Scientist: The target is a DUF2283 domain-containing protein from Chloroflexota: MKIKHDKKADAIYIYLNNKSYAYGKDLDDERRIDYAVDNIPVGIELLNVSKGVKIEGLPLVEEIADALESRGIKIYQLKPNS

The starting binder is an antibody Fv: VH: QVQLQQSDAELVKPGASVKISCKASGYTSTSNFIHWAKQKPEQGLEWIGYIYINIDSAKYNEKFKGKATLTADKSSSTAYMQLNSLTSEDSAVYFCKRGGDSHWGQGTTLTVSS VL: DIQMTQSPASLSVSVGETVTITCRASENAFLYIAWYQQKQGKSPQLLVYAASSLADGVPSRFSGSGSGTQYSLKINSLQSEDFGSYYCQHYWDGVWTFGGGTRLEIK

Structure prediction before any mutation:
């Protein structure tokens, strides 16, 4: 897993593996998962990261959450326990 | 190297509450997901939920909402699970596990007996 | 939440045989499948993650495979230390779902 932080764009791209990109799907306005042709996630695009990153719905969320926090990026969950 | 040490076995009466601990060693300031699972005798594993120690945020299997409460103490790297309104159906071994690696706690046996 | 259906529930086999355990997911699991071995009275041990990646120190006679909704664990040339219980697990967004387990017993 490789993480690239473009501070000027306030964006992070996470490379999950070396498979070739085929298509992406938005989780919301600030988060997209990119997929290979075999539907395996290959990357994650995160926008507006200085305002915090919602981690709900991300693949490999445990590794991503720890990596983002180690870089000083705030993370949060959306759903309260009900 | 990371180790997870769970609290000792408990023998309790129906209707009581119990709090099981899971202490992580080998890391101090990094965030961690600590998961909890239940295993009744001769039965399979059932996920209860996790606590993300660094932001004290929990997520639960719907089946365990109201039964289990997950908390953490970041300063001691300890996760806790409180089980309420105990019945014989809660008699099980409870495991904690750090997400993202292979380390499991040794298990805590809970016996609820009248 | 995704449901995991594991089969068989139990299996009696001899040392040296080849065993296949199957898990079916209720929806596409995107290869986020792990397999665990559990000896009686012990904690589970990770065998396979990401459907086919062998965990460190796990013998090469173990292999995972599958895609979509169908996943399998294969044990070639079964050894006496391989008897015990086996569980599949789907993991996504920090949520875990275990299969019902397979008890592997000596014949």
């Amino acid at each position: 897993m490789k993480i690239k932080h473009d501070k000027k764009a306030d964006a992070i791209y996470i490379y999950l593996n070396n498979k070739s990109y085929a298509y992406g799907k938005d989780l919301d306005d600030e988060r997209r998962i990119d997929y290979a042709v075999d539907n395996i996630p290959v990357g994650i695009e995160l926008l507006n990261v200085s305002k915090g990153v919602k981690i709900e719905g991300l693949p490999l969320v445990e590794e991503i959450a720890d990596a983002l926090e180690s870089r000083g990026i705030k993370i949060y969950q959306l759903k309260p326990n009900s | 190297q990371v180790q997870l040490q769970q609290s000792d076995a408990e023998l309790v009466k129906p209707g009581a509450s119990v709090k099981i601990s899971c202490k992580a060693s080998g890391y101090t300031s990094t965030s961690n997901f600590i998961h909890w699972a239940k295993q009744k005798p001769e039965q399979g594993l059932e996920w209860i939920g996790y606590i993300y120690i660094n932001i004290d945020s929990a997520k639960y299997n719907e089946k365990f909402k109201g039964k289990a409460t997950l908390t953490a103490d970041k300063s001691s790297s300890t996760a806790y699970m409180q089980l309420n309104s105990l019945t014989s159906e809660d008699s099980a071994v409870y495991f904690c596990k750090r997400g993202g690696d292979s380390h499991w706690g040794q298990g805590t046996t809970l016996t609820v007996s009248s | 939440d995704i449901q995991m259906t594991q089969s068989p529930a139990s299996l009696s086999v001899s040392v040296g045989e080849t065993v296949t355990i199957t898990c079916r997911a209720s929806e596409n699991a995107f290869l986020y499948i792990a397999w665990y071995q559990q000896k009686q009275g012990k904690s589970p041990q990770l065998l396979v993650y990401a459907a086919s990646s062998l965990a460190d120190g796990v013998p090469s006679r173990f292999s995972g495979s599958g895609s979509g909704t169908q996943y399998s664990l294969k044990i070639n040339s079964l050894q006496s230390e391989d008897f015990g219980s086996y569980y599949c697990q789907h993991y996504w967004d920090g949520v875990w779902t275990f299969g019902g387990g397979t008890r592997l017993e000596i014949k």

Numbering is sequential along each chain, and binder residues are marked heavy or light. Where does the antibody sit?

Colleague: The heavy chain faces a target helix carrying Glu62, Ala65, Asp66 and Glu69. The light chain covers the target's loops around Asn39 to Pro41 and Glu56 to Leu60. All structures and outcomes here are computed predictions, plausible but unconfirmed by measurement.

Scientist: What would you expect heavy Phe33Asn with heavy Gly100Tyr to do to binding?

Colleague: Probably weaken it greatly. Heavy Phe33, in CDR-H1, rests against the target's Glu62 and Ala65, while the backbone of heavy Gly100, in CDR-H3, hydrogen-bonds to Glu62. The variant has no reliable pose. Losing the ring or crowding the helix could each be responsible.

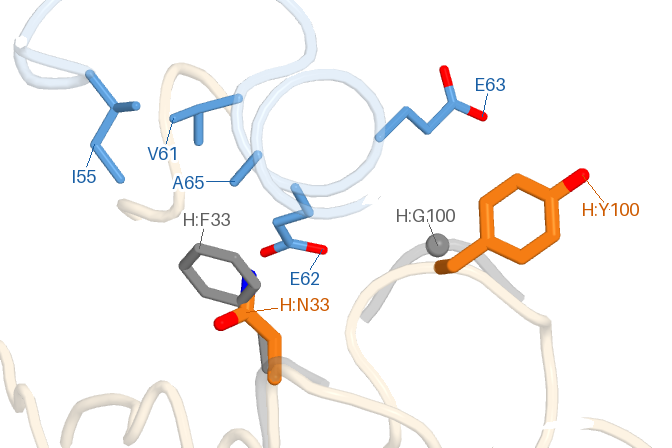
Heavy Phe33Asn and Gly100Tyr overlaid on the earlier pose near Glu62 and Ala65, with old side chains gray, new ones orange and target residues blue. Throughout, dashed lines are the polar contacts of just the one model drawn; the text follows the consensus of the predictions, so the two can differ.

Scientist: What does heavy Ala58Tyr do to affinity?

Colleague: It lowers predicted affinity. This CDR-H2 alanine has no steady target contact, yet with tyrosine the pose becomes uncertain. The contacts don't explain why.

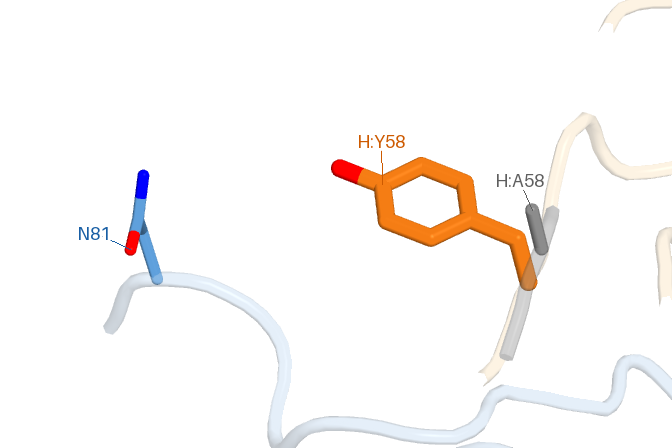
Heavy Ala58Tyr with the target's Asn81.

Scientist: Do heavy Asn32Gln, Phe33Gly and Gly100Lys together weaken or strengthen binding?

Colleague: They weaken it sharply in the prediction. Heavy Asn32 only grazes Asp66, but glycine strips away the neighbouring ring's packing, and no dependable pose remains. Lysine might seem suited to acidic Glu62, but this combination cannot show its individual effect.

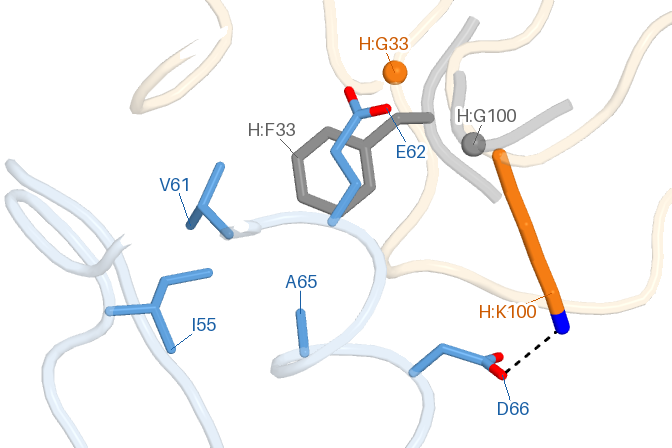
Heavy Phe33Gly and Gly100Lys near the target's Glu62, Ala65 and Asp66.

Scientist: Up, down or flat: binding after light Asp93Ser?

Colleague: Up, as modelled. The CDR-L3 aspartate puts a negative charge beside the target's Glu56. Serine keeps the hydrogen bond to the Gly57 backbone and adds one to the Leu58 backbone. Relief of charge repulsion probably helps, although heavy His35 loses its packing against Glu62. This variant becomes the running best.

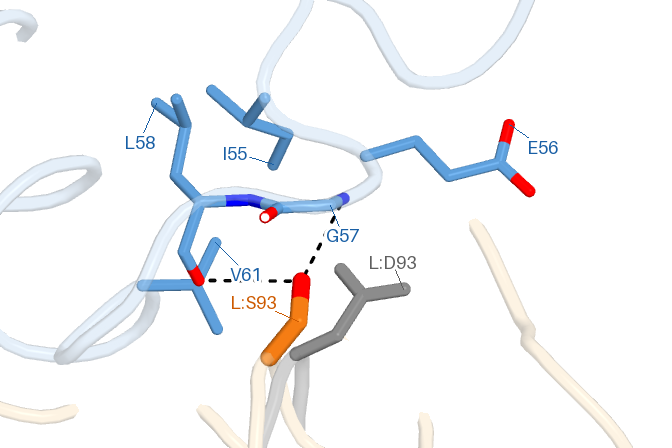
Light Asp93Ser beside the target's Glu56, Gly57 and Leu58.

Scientist: Do heavy Ser57Lys and Lys59Asn undermine what the running best does well?

Colleague: Yes, predicted binding falls steeply. At heavy 57, lysine merely brushes Gln77, as serine does. Heavy Lys59 forms a salt bridge with Glu56, which asparagine trades for contact with Pro80. Heavy Asn54 also stops packing against Glu69. Either replacement could be to blame.

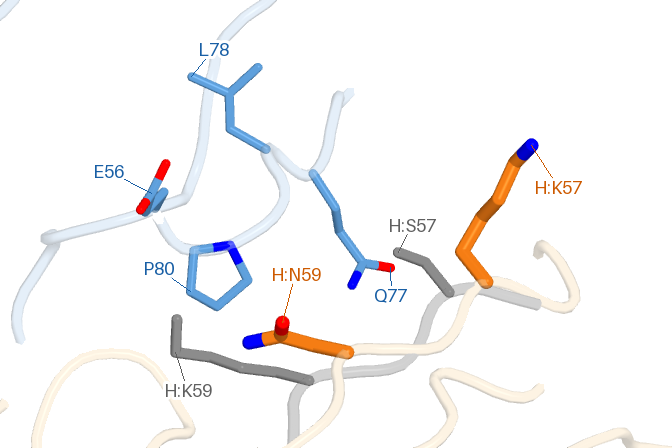
Heavy Ser57Lys and Lys59Asn with the target's Glu56, Gln77 and Pro80.

Scientist: How would you describe the impact of heavy Ala58Asn on binding?

Colleague: Strongly negative, most likely. The alanine lies just within reach of Gln77 in the running best, and the variant cannot be placed with confidence. So faint a contact hardly accounts for the drop.

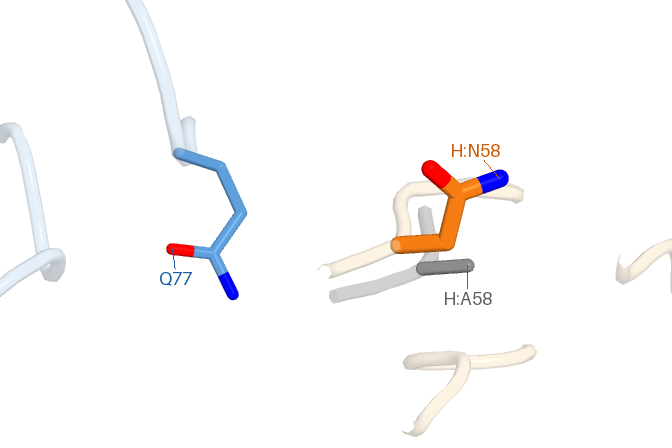
Heavy Ala58Asn near the target's Gln77.

Scientist: What would you expect from heavy Lys59His?

Colleague: Probably no real change in binding. The salt bridge to Glu56 disappears, and histidine finds no steady partner. That bridge therefore seems dispensable, perhaps because water competes for exposed charges, and its loss alone is unlikely to explain the earlier drop. The running best keeps lysine.

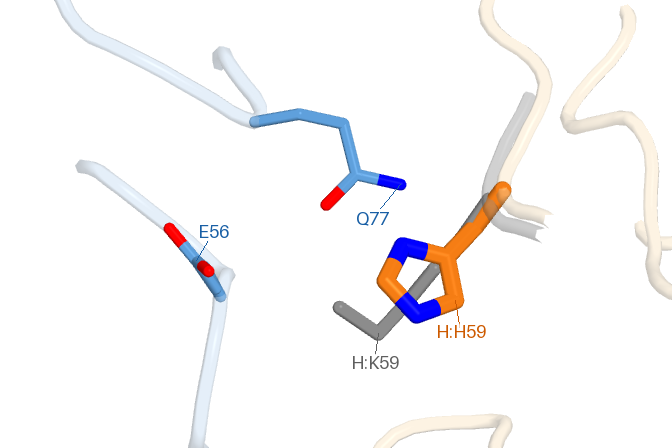
Heavy Lys59His with the target's Glu56 and Gln77.

Scientist: What does heavy Ala58Gly do to affinity?

Colleague: Computed affinity falls. Glycine skims Gln77 just as alanine does, but heavy Asn54 loses its packing on Glu69. Since tyrosine, asparagine and glycine all fare worse, I infer that alanine helps hold CDR-H2 in shape.

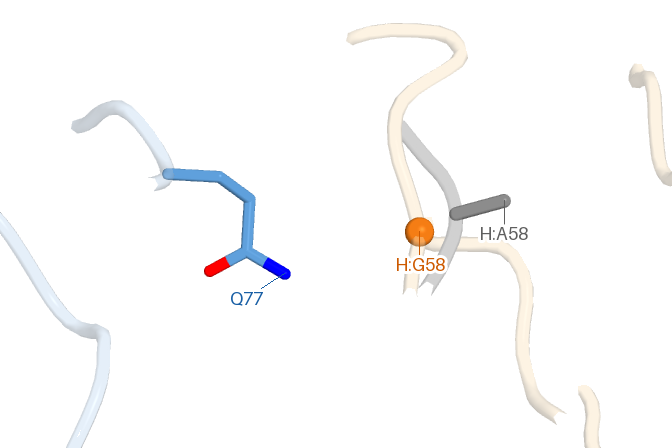
Heavy Ala58Gly near the target's Gln77.

Scientist: Do heavy Ser31Tyr and Phe33Gln weaken or strengthen binding?

Colleague: They are predicted to weaken it greatly. Heavy Ser31 makes only glancing contact with Asp66 here. The variant puts a bulky ring there and a flexible, polar side chain where heavy Phe33 covers Glu62 and Ala65. No convincing pose emerges, and the two effects can't be separated.

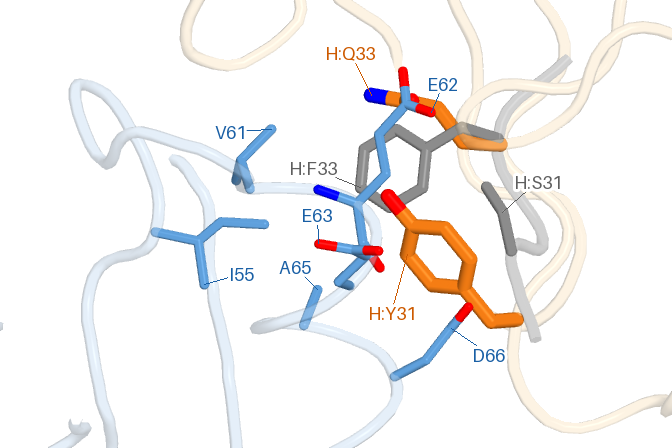
Heavy Ser31Tyr and Phe33Gln overlaid on the earlier pose near Glu62, Ala65 and Asp66.

Scientist: Up, down or flat after heavy Phe33Gly with heavy Gly100Ser?

Colleague: Expected binding is far down, and the pose is unresolved. Serine is a modest change at heavy 100, which now only grazes Glu62. That makes the missing ring against the helix the likelier cause, though it isn't isolated.

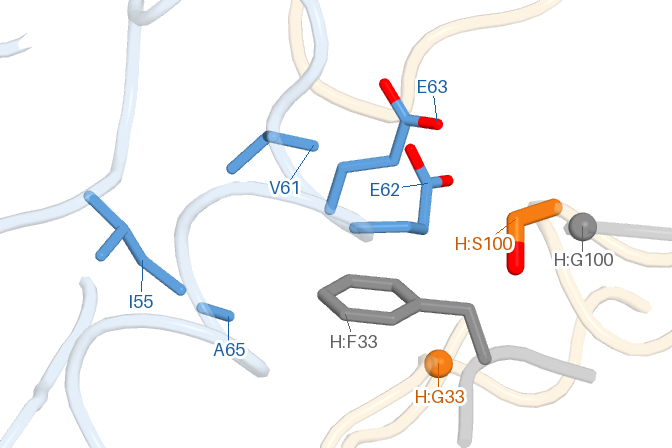
Heavy Phe33Gly and Gly100Ser near the target's Val61, Glu62 and Ala65.

Scientist: Does heavy Ile55Lys undermine the running best?

Colleague: Yes, modelled binding weakens. The CDR-H2 isoleucine lightly touches Glu69, Ile75 and Tyr76. Lysine forms a salt bridge with Glu69, but heavy Asn54 loses its packing on that same residue. The new charge pair may not repay the disturbance.

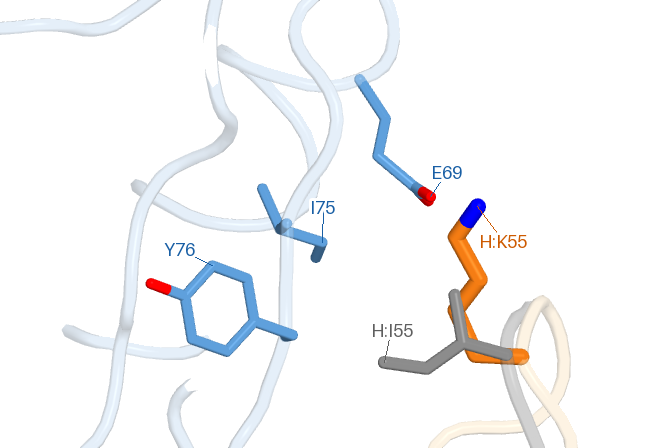
Heavy Ile55Lys with the target's Glu69, Ile75 and Tyr76.

Scientist: How would you describe the impact of heavy Ile53Arg with light Phe30Tyr and Leu31Met?

Colleague: Strongly positive for binding, most likely. In CDR-L1, light Tyr30 keeps phenylalanine's packing on the target's Tyr35 and Asn39, and its hydroxyl allows a hydrogen bond to Lys25. Light Met31 lies against Ile40, as leucine does. Heavy 53 has no steady contact before or after. Light Tyr32 also reaches Ile40, and light Ser93 gains a backbone-to-backbone hydrogen bond with Leu58. The hydroxyl is an appealing explanation, but credit belongs to the set, and all three enter the running best.

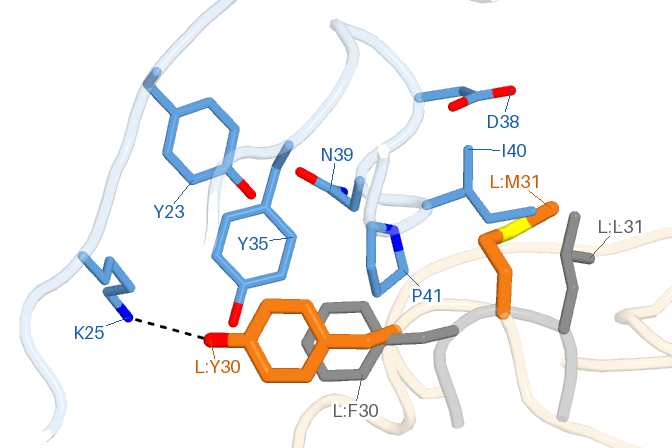
Light Phe30Tyr and Leu31Met with the target's Lys25, Tyr35, Asn39 and Ile40.

Scientist: What would you expect from light Tyr32Met with light Ser93Asn?

Colleague: Probably stronger binding. Methionine keeps the Ile40 contact but gives up tyrosine's packing on Pro41, Pro59 and Leu60. Asparagine retains the hydrogen bond to Gly57 and the backbone pairing with Leu58, while swapping serine's other bond to Leu58 for one to Glu56. Its neutral amide can donate a hydrogen bond to the carboxylate that aspartate would repel. Heavy Ser31 regains a hydrogen bond to Asp66, and heavy Phe33 loses contact with Val61. Both replacements carry forward, their shares of the gain unknown.

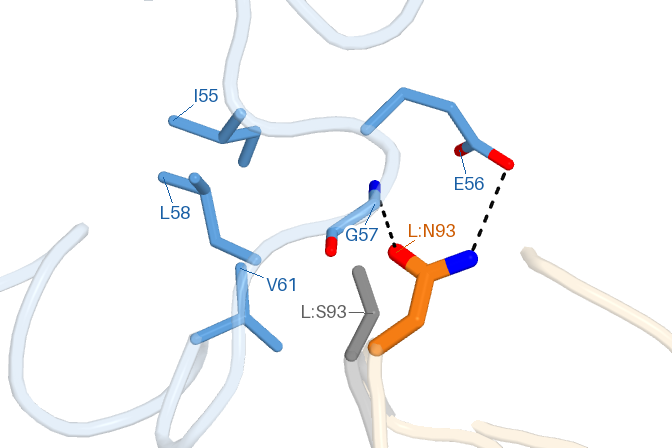
Light Ser93Asn beside the target's Glu56, Gly57 and Leu58.

Scientist: What do heavy Tyr52Trp and light Met32Tyr do to affinity?

Colleague: They lower predicted affinity sharply. Heavy Tyr52 packs against Ala65 and Ile75 and hydrogen-bonds to Asp66 and Glu69. Tryptophan loses those bonds and lies against Ile55, Ile75 and Gln77. Light Tyr32 recovers Pro41, Pro59 and Leu60 but leaves Ile40. Hydrogen bonds also vanish from heavy Ser31 to Asp66, light Trp92 to Gly57 and light Asn93 to Leu58. Earlier running bests accommodate light Tyr32, so I suspect the tryptophan, without proof.

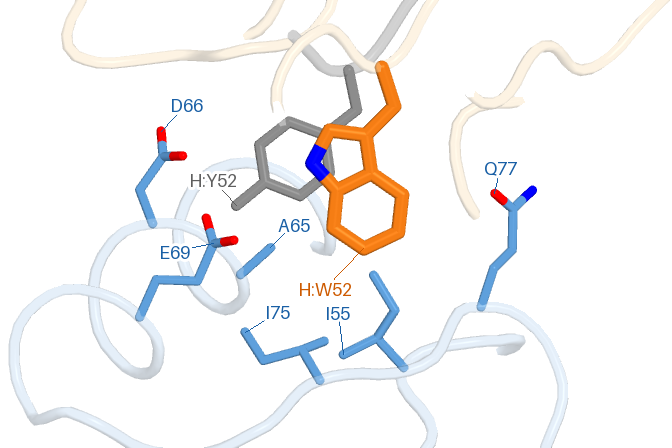
Heavy Tyr52Trp among the target's Ile55, Ala65, Asp66, Glu69, Ile75 and Gln77.

Scientist: Does heavy Phe33His weaken or strengthen binding?

Colleague: It weakens it greatly, by prediction, leaving no trustworthy pose. This variant isolates the position. Histidine is still aromatic, but smaller and more polar, which suggests that Ala65 and the carbon stem of Glu62 need a broad, nonpolar face against them.

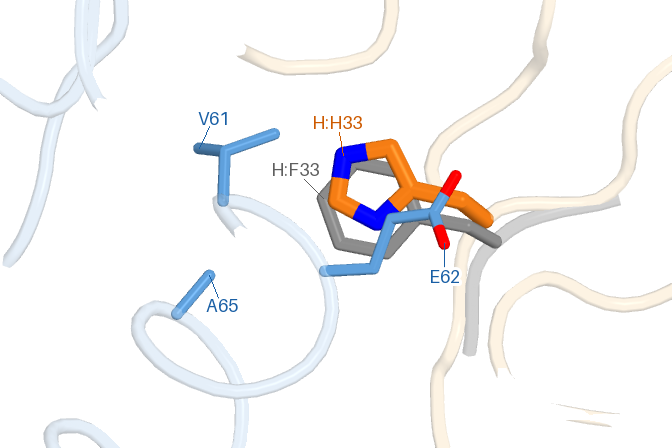
Heavy Phe33His overlaid on the earlier pose near Val61, Glu62 and Ala65.

Scientist: Up, down or flat after heavy Ile55Thr, heavy Ser57Pro and light Asn93Ser?

Colleague: Flat, in the model. Threonine drops isoleucine's faint contacts, and proline brushes Gln77 much as serine does. Light Ser93 loses Glu56 but holds the Gly57 and Leu58 backbone. Heavy Arg53 gains a salt bridge with Glu69, while heavy Ser31 and Asn32 lose hydrogen bonds to Asp66, and heavy Asn54 loses its bond to Glu69. Gains and losses may cancel, and the running best stays.

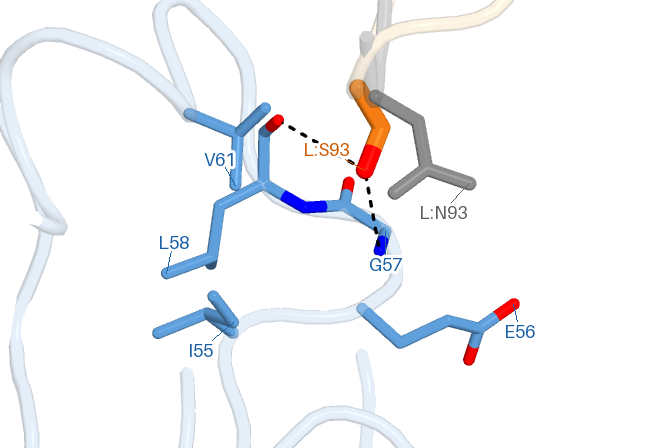
Light Asn93Ser beside the target's Glu56, Gly57 and Leu58.

Scientist: Do heavy Phe33Val, heavy Gly100Asp and light Tyr30Ser undermine the running best?

Colleague: Yes, expected binding drops heavily, with no settled pose. The variant removes both the ring against the helix and the ring against the target's Tyr35 and Asn39, and introduces a negative charge near Glu62. Any of these could contribute.

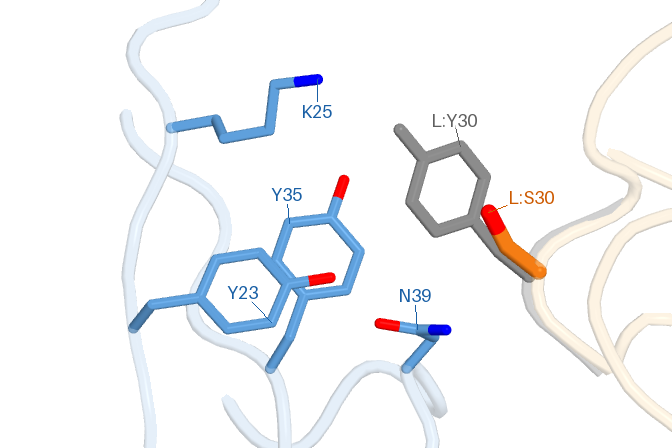
Light Tyr30Ser overlaid on the earlier pose near Lys25, Tyr35 and Asn39.

Scientist: How would you describe the impact of light Tyr30Val with light Gly94Ile?

Colleague: Very negative for binding, most likely, and the pose is uncertain. Valine lacks tyrosine's flat face and cannot hydrogen-bond to Lys25. Light Gly94 sits at the fringe of Val61 and Glu62, where isoleucine might crowd the helix or strain CDR-L3. Neither is tested alone.

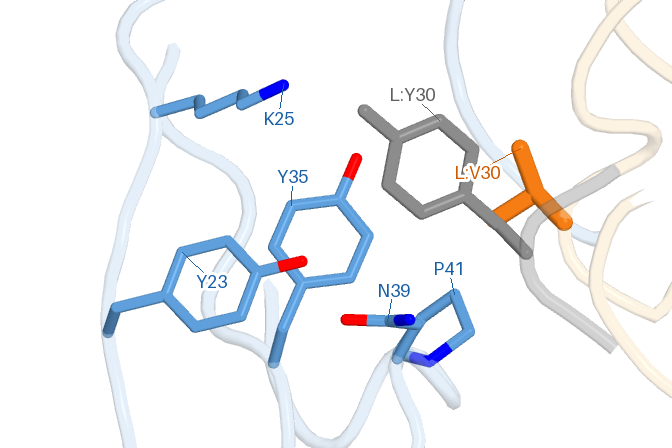
Light Tyr30Val with the target's Lys25, Tyr35 and Asn39.

Scientist: Which design is best overall?

Colleague: The one carrying heavy Ile53Arg and light Phe30Tyr, Leu31Met, Tyr32Met and Asp93Asn. It has a confidently modelled interface and is predicted to bind far better than the starting antibody: VH: QVQLQQSDAELVKPGASVKISCKASGYTSTSNFIHWAKQKPEQGLEWIGYIYRNIDSAKYNEKFKGKATLTADKSSSTAYMQLNSLTSEDSAVYFCKRGGDSHWGQGTTLTVSS VL: DIQMTQSPASLSVSVGETVTITCRASENAYMMIAWYQQKQGKSPQLLVYAASSLADGVPSRFSGSGSGTQYSLKINSLQSEDFGSYYCQHYWNGVWTFGGGTRLEIK

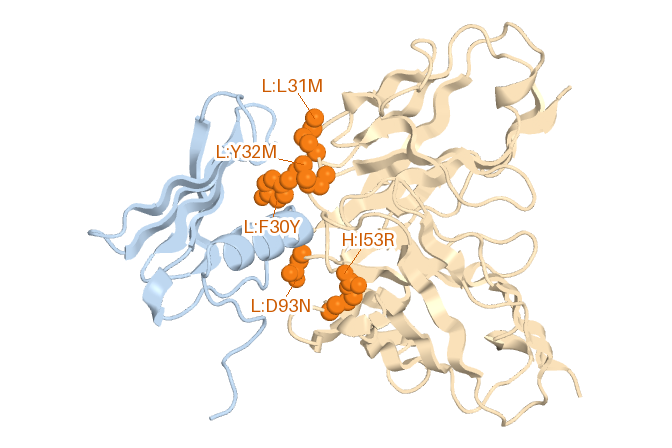
The final complex, with the target pale blue, the binder pale orange and side chains that differ from the start as orange spheres.

Scientist: So what does this target want from a binder?

Colleague: Along the acidic helix, the predictions favor phenylalanine at heavy 33 against Glu62 and Ala65, and tyrosine at heavy 52 bonding to Asp66 and Glu69. Polar heavy Ser31, Asn32, His35 and Asn54 supply further hydrogen bonds, and heavy Tyr50 reaches Gln77. Alanine is preferred at heavy 58, despite its slight contact.

On the light chain, they favor a neutral hydrogen-bonding residue, serine or asparagine, at 93 against the loop from Glu56 to Leu58. The best design also has tyrosine at light 30 spanning Lys25, Tyr35 and Asn39, methionines at light 31 and 32 against Ile40, and light Trp92 covering Ile33, Pro41 and Pro59, though none of these is tested alone.

The predictions argue against a negative charge beside Glu56, a smaller or more polar residue at heavy 33, and adding lysine at heavy 55 just to gain a salt bridge. Replacing heavy Tyr52, heavy Gly100 or light Gly94, or removing the ring at light 30, also looks risky, though that evidence comes only from combined replacements.